Nanobody substitutions against a Trichoderma CENP-V/GFA protein

A tryptophan on a beta strand is the most distinctive residue of this site on the target, a CENP-V/GFA domain-containing protein from Trichoderma. Nonpolar strand residues and charged loop residues share the surface with it.

Target sequence: MTTGSCYCGKIKIEFTGEPERKAICHCSNCRHYTGSMFSNNYVIPSDRFKVFGDPKEISKIADSGKLIVNCFCGDCGTTMYRWGDAFGGKEGMRIIQSGILDDKNIIDDFRPDLEMFTEDRVKWIVVIDGLAQHEKMPQS

Starting nanobody: EVQLVESGGGLVQAGESLRLSCAASGSTSTITVMGWYRQPPGKQREGVAAILNNGFIVYAESVKGRFAISKANAKNTVYLQMNSLRPEDTAVYYCKVYTTTRDYWGQGTQVTVSS

This is the structural model for those sequences.
């Protein structure tokens, strides 16, 4: 069982098993969402995920026309995970920000599989060796 | 289970207004998000507007300033006020709600905007 928490500890998450996808995203939305140069994401089905506490939610309708809901701690501001129609709705996936995991060794073991929106990579950030590279979303 | 009934669609001229309603029934206490999607002829469904339990409201860029979403909590009803309608707003409009565990769709109501 893998655990994560916000900076102040009031919001906690748990999930079981390995993420179905481990992806770095360079798109502008992810930079603004995280306040970082990119996001690092673990994709977990809703039936393997639990949240404890009362995270705040804000939402956006993406350019694709799909609802995205961002979940964060209202007390300390930590961005924790996303859900929405882009990710299969409530019965679909949770997109967890990897930096909230409590055990760094698990983050070390969950090396990303791919980088996406690489056309938007900030120029001084180097390509990570061995990861699949996608200019936009990976093709289905 | 949640059941959704949309109403208020119809045929209007460009520049006119319509107000859509969606009444939710059943396990309504589990609803966390209510919203509207539309499917224009020959296109995929796209989100139009949503309102969260905390009152946070979002709009698709194409409808900002023209459409307004609201809800009546006591009636479990969400509304979409559509002003300054254009022919490109022609679509089947669907109510969608998100509960703690899953999503539900309404049956849809046709909105047709003629020139």
């Amino acid at each position: 069982m893998t655990t994560g928490s916000c900076y102040c500890g009031k919001i906690k998450i748990e999930f079981t098993g390995e993420p179905e996808r481990k992806a770095i995203c360079h798109c502008s939305n992810c930079r603004h969402y995280t306040g970082s140069m990119f996001s690092n994401n673990y994709v977990i089905p809703s039936d393997r995920f639990k949240v404890f506490g009362d995270p705040k939610e804000i939402s956006k309708i993406a350019d694709s026309g799909k609802l995205i809901v961002n979940c964060f701690c209202g007390d300390c501001g930590t961005t924790m995970y996303r859900w929405g129609d882009a990710f299969g709705g409530k019965e679909g996936m949770r997109i967890i920000q990897s930096g909230i995991l409590d055990d760094k060794n698990i983050i070390d073991d969950f090396r990303p599989d791919l980088e996406m929106f690489t056309e938007d990579r900030v120029k001084w950030i180097v390509v990570i060796d061995g990861l699949a590279q996608h200019e936009k979303m990976p093709q289905s | 289970e949640v059941q959704l009934v949309e109403s208020g669609g119809g045929l209007v001229q460009a520049g006119e207004s319509l107000r859509l309603s969606c009444a939710a029934s059943g396990s309504t206490s589990t609803i966390t998000v209510m919203g509207w999607y539309r499917q224009p002829p020959g296109k995929q469904r796209e989100g139009v507007a949503a309102i969260l339990n905390n009152g946070f409201i979002v709009y698709a860029e194409s409808v900002k300033g023209r459409f307004a979403i609201s809800k009546a909590n006591a009636k479990n009803t969400v509304y979409l006020q559509m002003n300054s309608l254009r022919p490109e707003d022609t679509a089947v409009y669907y109510c969608k709600v998100y509960t703690t565990t899953r999503d539900y769709w309404g049956q849809g109501t046709q909105v047709t905007v003629s020139s």

Numbering runs sequentially along each chain, not by an antibody scheme. Every structure and outcome here reflects how a prediction model sees the interface, and none comes from an experiment.

At the start, binder V33 and Y98 rest against the tryptophan, target W83. Target D85 takes hydrogen bonds from binder Y37 and Y98 and forms a salt bridge with binder K96, while CDR2 lies along target E57 to I61. Each candidate is compared with the baseline, the best design so far.

What does L52V do in the binder's CDR2? Predicted affinity falls, and leucine stays. L52 lies against target E57 and I58, whereas the valine candidate cannot be placed reliably. Valine is shorter and branches nearer the backbone, so it may fit this strand less well.

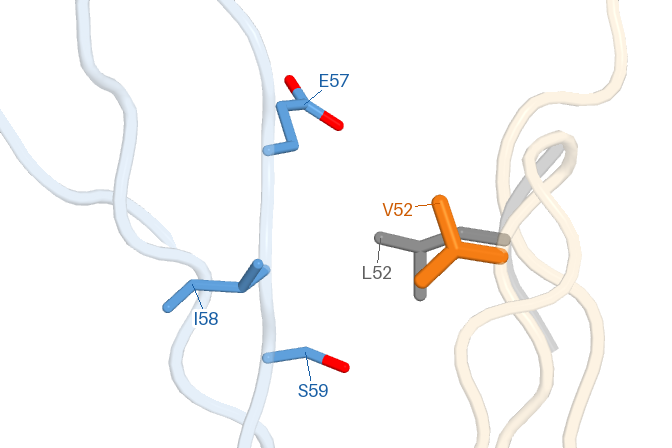
L52V is shown with the old side chain in gray, the new one in orange, and target E57, I58 and S59 in blue. Dashes in these pictures mark polar contacts in a single prediction; some don't hold up in repeat predictions, and the text doesn't count them.

How does T32Y in CDR1 fare? Computed binding goes down sharply, so the baseline is unchanged. Binder T32 only grazes target K90, and the candidate has no dependable pose. A bulky ring may not fit where the small threonine sits.

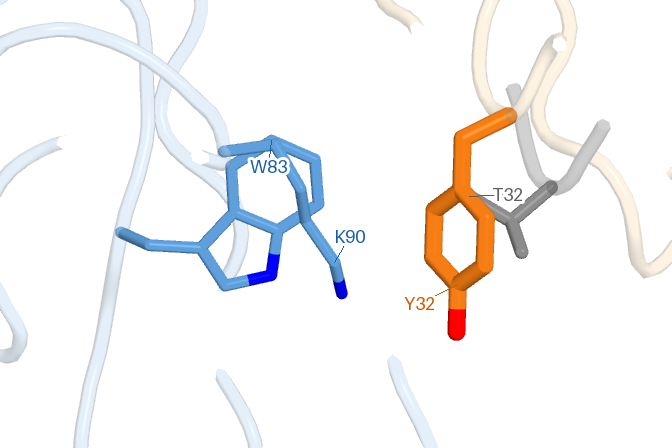
T32Y is shown with target W83 and K90.

What happens when CDR2 takes L52Y? The candidate is predicted to bind more weakly and is set aside. No trustworthy pose shows what replaces leucine's contacts with target E57 and I58. Since both a smaller and a larger residue lose ground, the position seems to prefer leucine's size and shape.

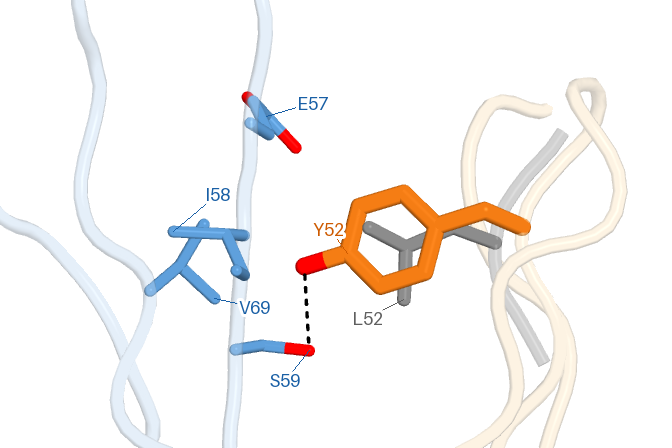
L52Y appears with target E57, I58, S59 and V69.

What follows from Y98D in CDR3? It is predicted to destabilize the complex greatly and is dropped. Binder Y98 touches target L67, W83 and D85 and hydrogen-bonds to the last. The candidate's placement is uncertain, but a carboxylate would plausibly be repelled by D85 and poorly solvated beside the nonpolar residues.

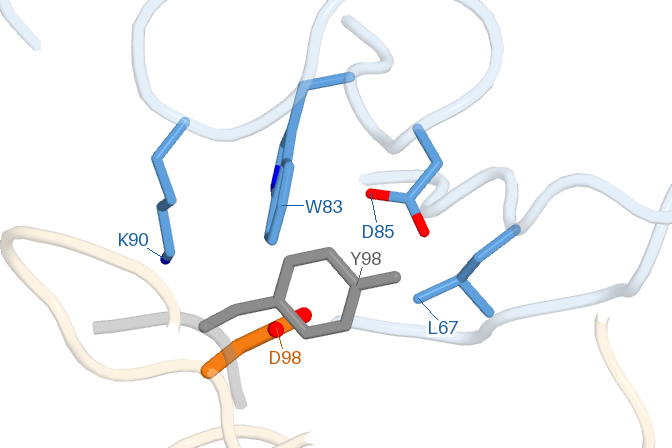
Y98D is shown among target L67, W83, D85 and K90.

How does the complex respond to V58A in CDR2? Predicted affinity rises, and this candidate becomes the baseline. Binder V58 meets target S59, K60 and I61, while alanine keeps S59 and K60 but gives up I61. The lost contact does not itself explain the gain, though a lone methyl group may let the chains settle together more easily.

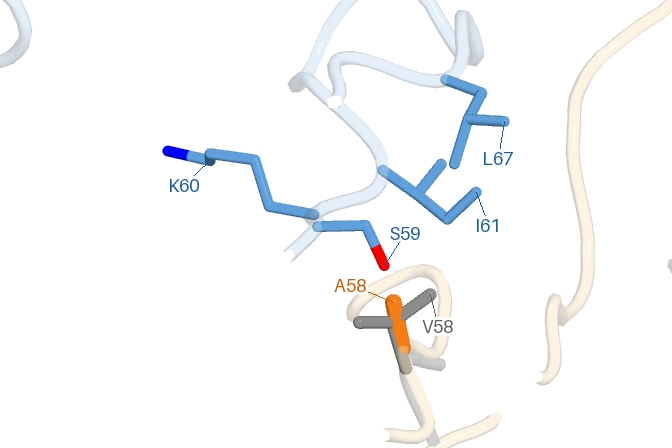
V58A is drawn with target S59, K60, I61 and L67.

What is the effect of Y98F in CDR3? The candidate is predicted to bind more tightly, and F98 is carried forward. The ring still sits against target L67, W83 and K90, but its contact and hydrogen bond with D85 are gone. Elsewhere, binder Y37 now presses against target D85, and binder A50 against target L67. Removing the hydroxyl may allow a snugger fit that outweighs the bond.

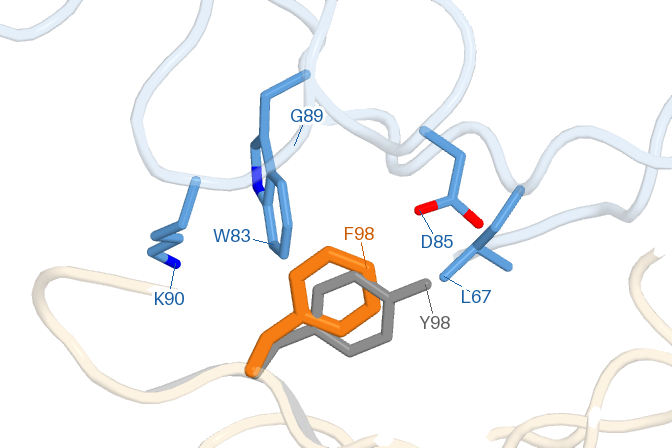
Y98F appears with target L67, W83, D85, G89 and K90.

What comes of combining T32S in CDR1 with N54D and F56S in CDR2? Computed binding goes up, and all three join the baseline. Binder S32 brushes target K90, as threonine does. D54 loses asparagine's hydrogen bond to the target E57 backbone and only skims K56 and E57. S56 gives up the ring's packing against target I58 and just reaches E57, while binder L52 loses target I58 and S59. These thinner contacts do not account for the gain, and no single substitution can be credited.

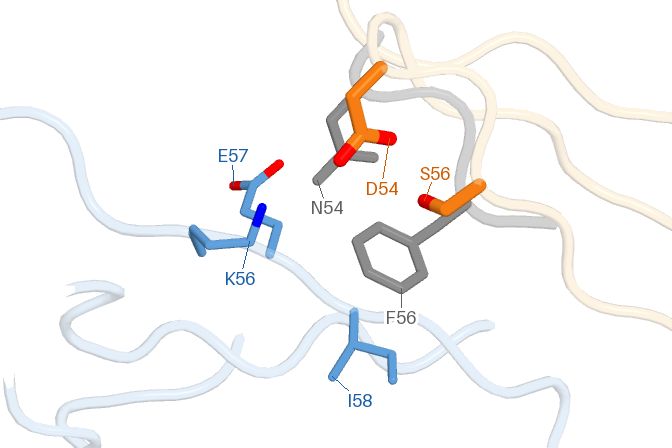
F56S and N54D are shown with target K56, E57 and I58.

How does a candidate with L52Y and D54E in CDR2 and F98R in CDR3 compare? Predicted affinity falls steeply, and none is kept. In the baseline, L52 meets target E57, D54 lies at the edge of the interface, and F98 covers target L67, W83 and K90. No reliable pose emerges for the candidate. Arginine may be ill suited to nonpolar surface beside a lysine, but L52Y is already unfavorable alone, so the blame cannot be apportioned.

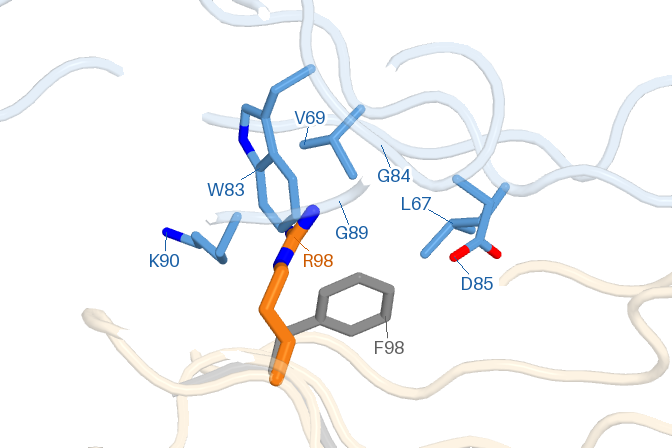
F98R is laid onto the earlier design's pose, with target residues including L67, W83, D85 and K90.

What does T100R in CDR3 do? Predicted affinity is about level, so threonine stays. Either side chain makes only glancing contact with target K90, which suggests that the added length and charge find no partner.

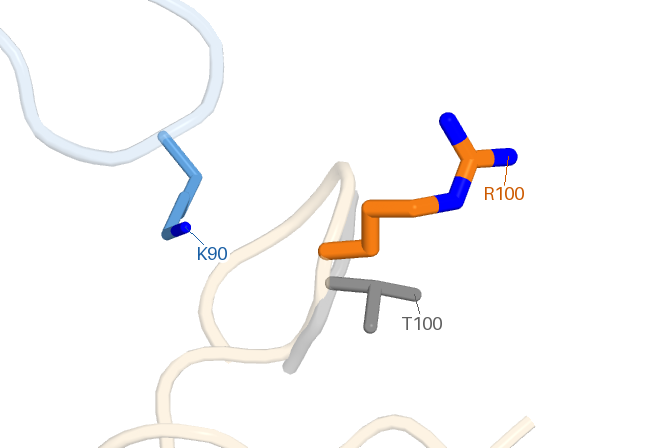
T100R is drawn with target K90.

And what of Y59M in CDR2? Computed binding hardly moves, and the baseline stands. Tyrosine and methionine both sit at the fringe of target I61. Binder T99 gains a backbone hydrogen bond to target K90, without evident benefit.

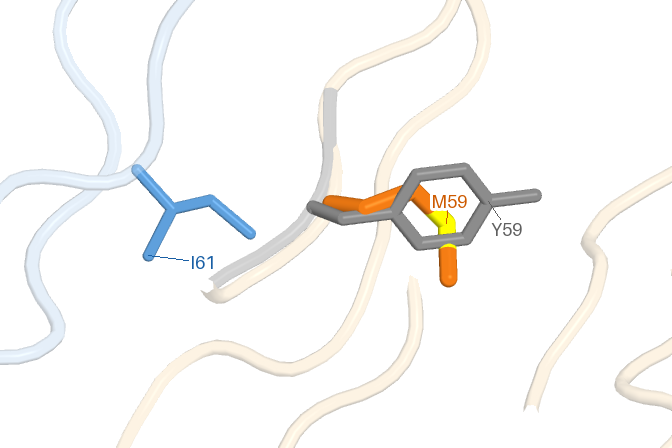
Y59M is shown with target I61.

Where does T101G in CDR3 lead? The candidate is predicted to bind more weakly and is not kept. Both residues scarcely reach target K90 and E91, and binder D103 is no longer close to the like charge of target D85, so the contacts leave the loss unexplained. Glycine may make this part of the loop too flexible.

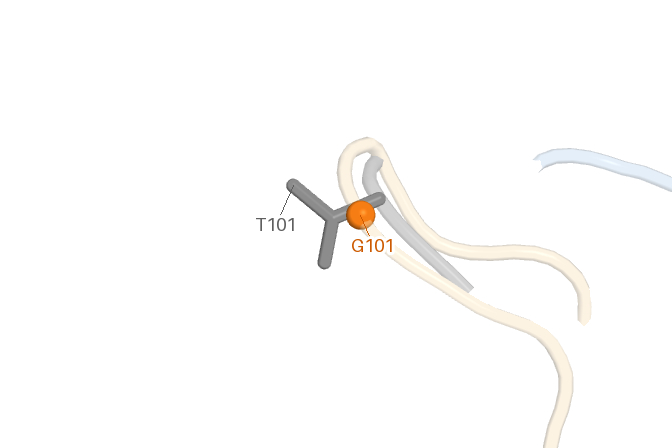
T101G is shown with no target residue close enough to draw.

How does F98G in CDR3 turn out? It is predicted to stabilize the complex and enters the baseline. The ring's packing against target L67, W83 and K90 disappears, leaving only a faint touch on K90. However, binder S32 gains a hydrogen bond to target K90, and binder T99 and T100 gain backbone hydrogen bonds to target K90 and R94, respectively. Binder D103 also ends up clear of target D85. Glycine at this position may let CDR3 take a shape whose polar contacts more than repay the lost ring.

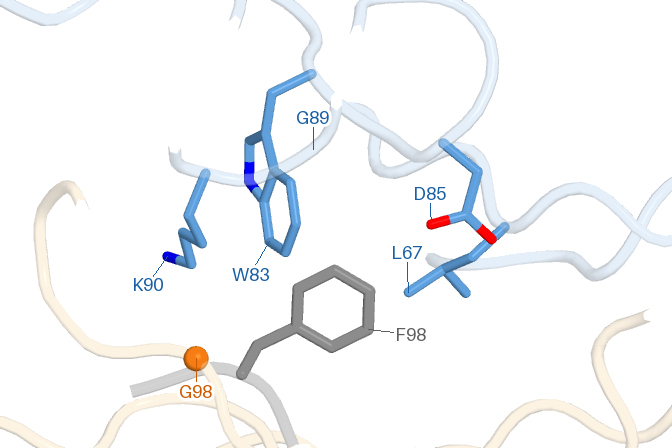
F98G appears with target L67, W83, D85, G89 and K90.

What results from T100S in CDR3? Predicted affinity is essentially unchanged, and T100 remains. The backbone hydrogen bond to target R94 persists, consistent with a contact that depends little on the side chain. A new salt bridge between binder R102 and target E91 brings no clear advantage.

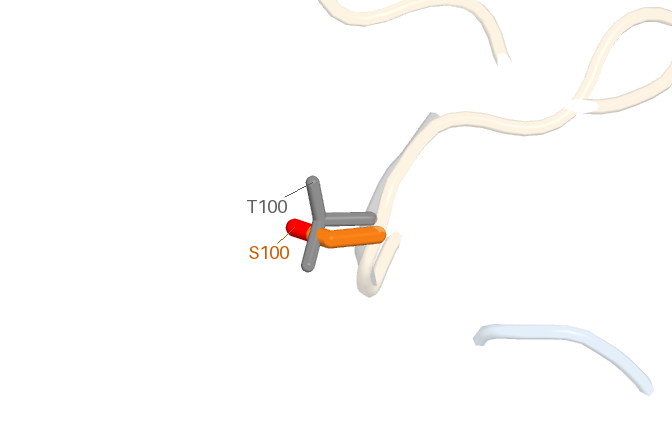
T100S is shown with no target residue within drawing distance.

What happens with A58Y in CDR2 plus T101Y and D103S in CDR3? Computed binding goes down a long way, and the baseline is retained. There, A58 fits against target S59 and K60, T101 meets target S46, and D103 lies against target K90, with hydrogen bonds involving backbone to K90 and E91. The candidate has no credible pose. The tyrosines may crowd the interface and serine may loosen the hold on the target loop, but their effects cannot be separated.

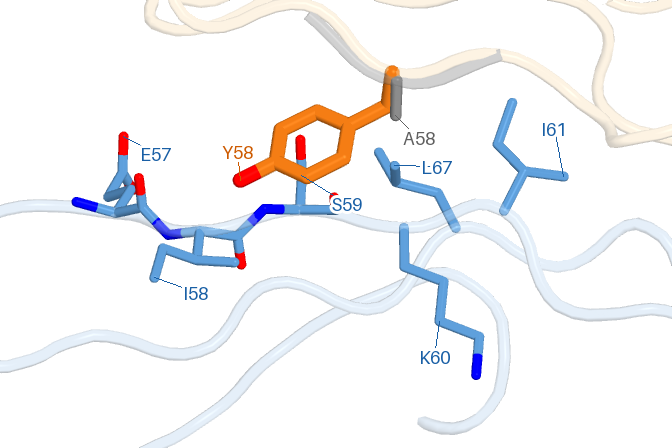
A58Y is laid onto the earlier design's pose, with target E57 to I61 and L67.

How does V33I in CDR1 compare? The candidate is predicted to bind about as tightly, so valine stays. Both side chains rest on target W83, and the extra carbon appears to be tolerated without adding anything.

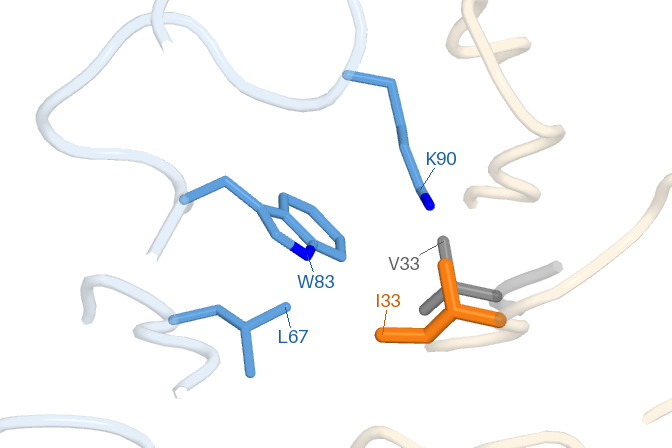
V33I is drawn with target L67, W83 and K90.

The best design overall carries T32S, N54D, F56S, V58A and Y98G, the last reached by way of phenylalanine. It is predicted to bind far more tightly than the starting nanobody, and its interface is modelled with confidence.

Final sequence: EVQLVESGGGLVQAGESLRLSCAASGSTSTISVMGWYRQPPGKQREGVAAILNDGSIAYAESVKGRFAISKANAKNTVYLQMNSLRPEDTAVYYCKVGTTTRDYWGQGTQVTVSS

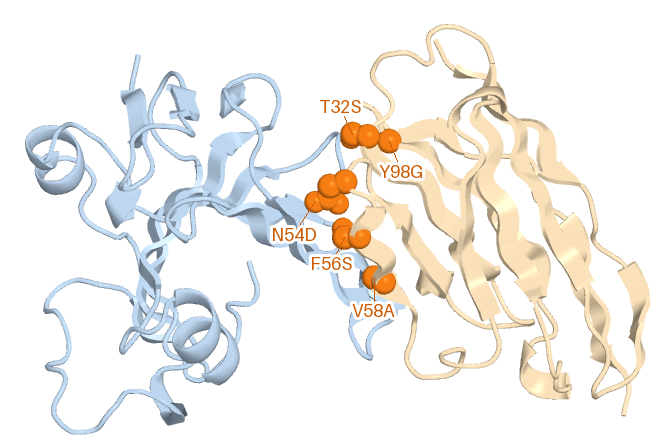
The whole final complex is shown with the target in pale blue, the binder in pale orange, and side chains that differ from the start as orange spheres.

The predictions favor a binder that covers the target's nonpolar patch with modest side chains: valine or isoleucine at 33 on target W83, and A50 on target L67. Binder Y37 and K96 pair with target D85, and the backbones of binder G47 and target G65 share a hydrogen bond, though binder positions 37, 47, 50 and 96 go untested. Along the target strand from E57 to K60, the preferred residues are leucine at 52, over valine or tyrosine, and a small alanine at 58. Binder S32, D54 and S56 are supported only as a group.

In CDR3, the predictions favor an uncharged residue at 98, with glycine the best of those tried, and a loop that hydrogen-bonds to target K90, E91 and R94 through binder T99, T100 and D103. Threonine is preferred to glycine at 101, while the substitutions tried at 59 and 100 matter little. The predictions argue against a bulky ring at 32 and an acid at 98 and, less certainly because they come with other substitutions, against arginine at 98 and tyrosine at 58.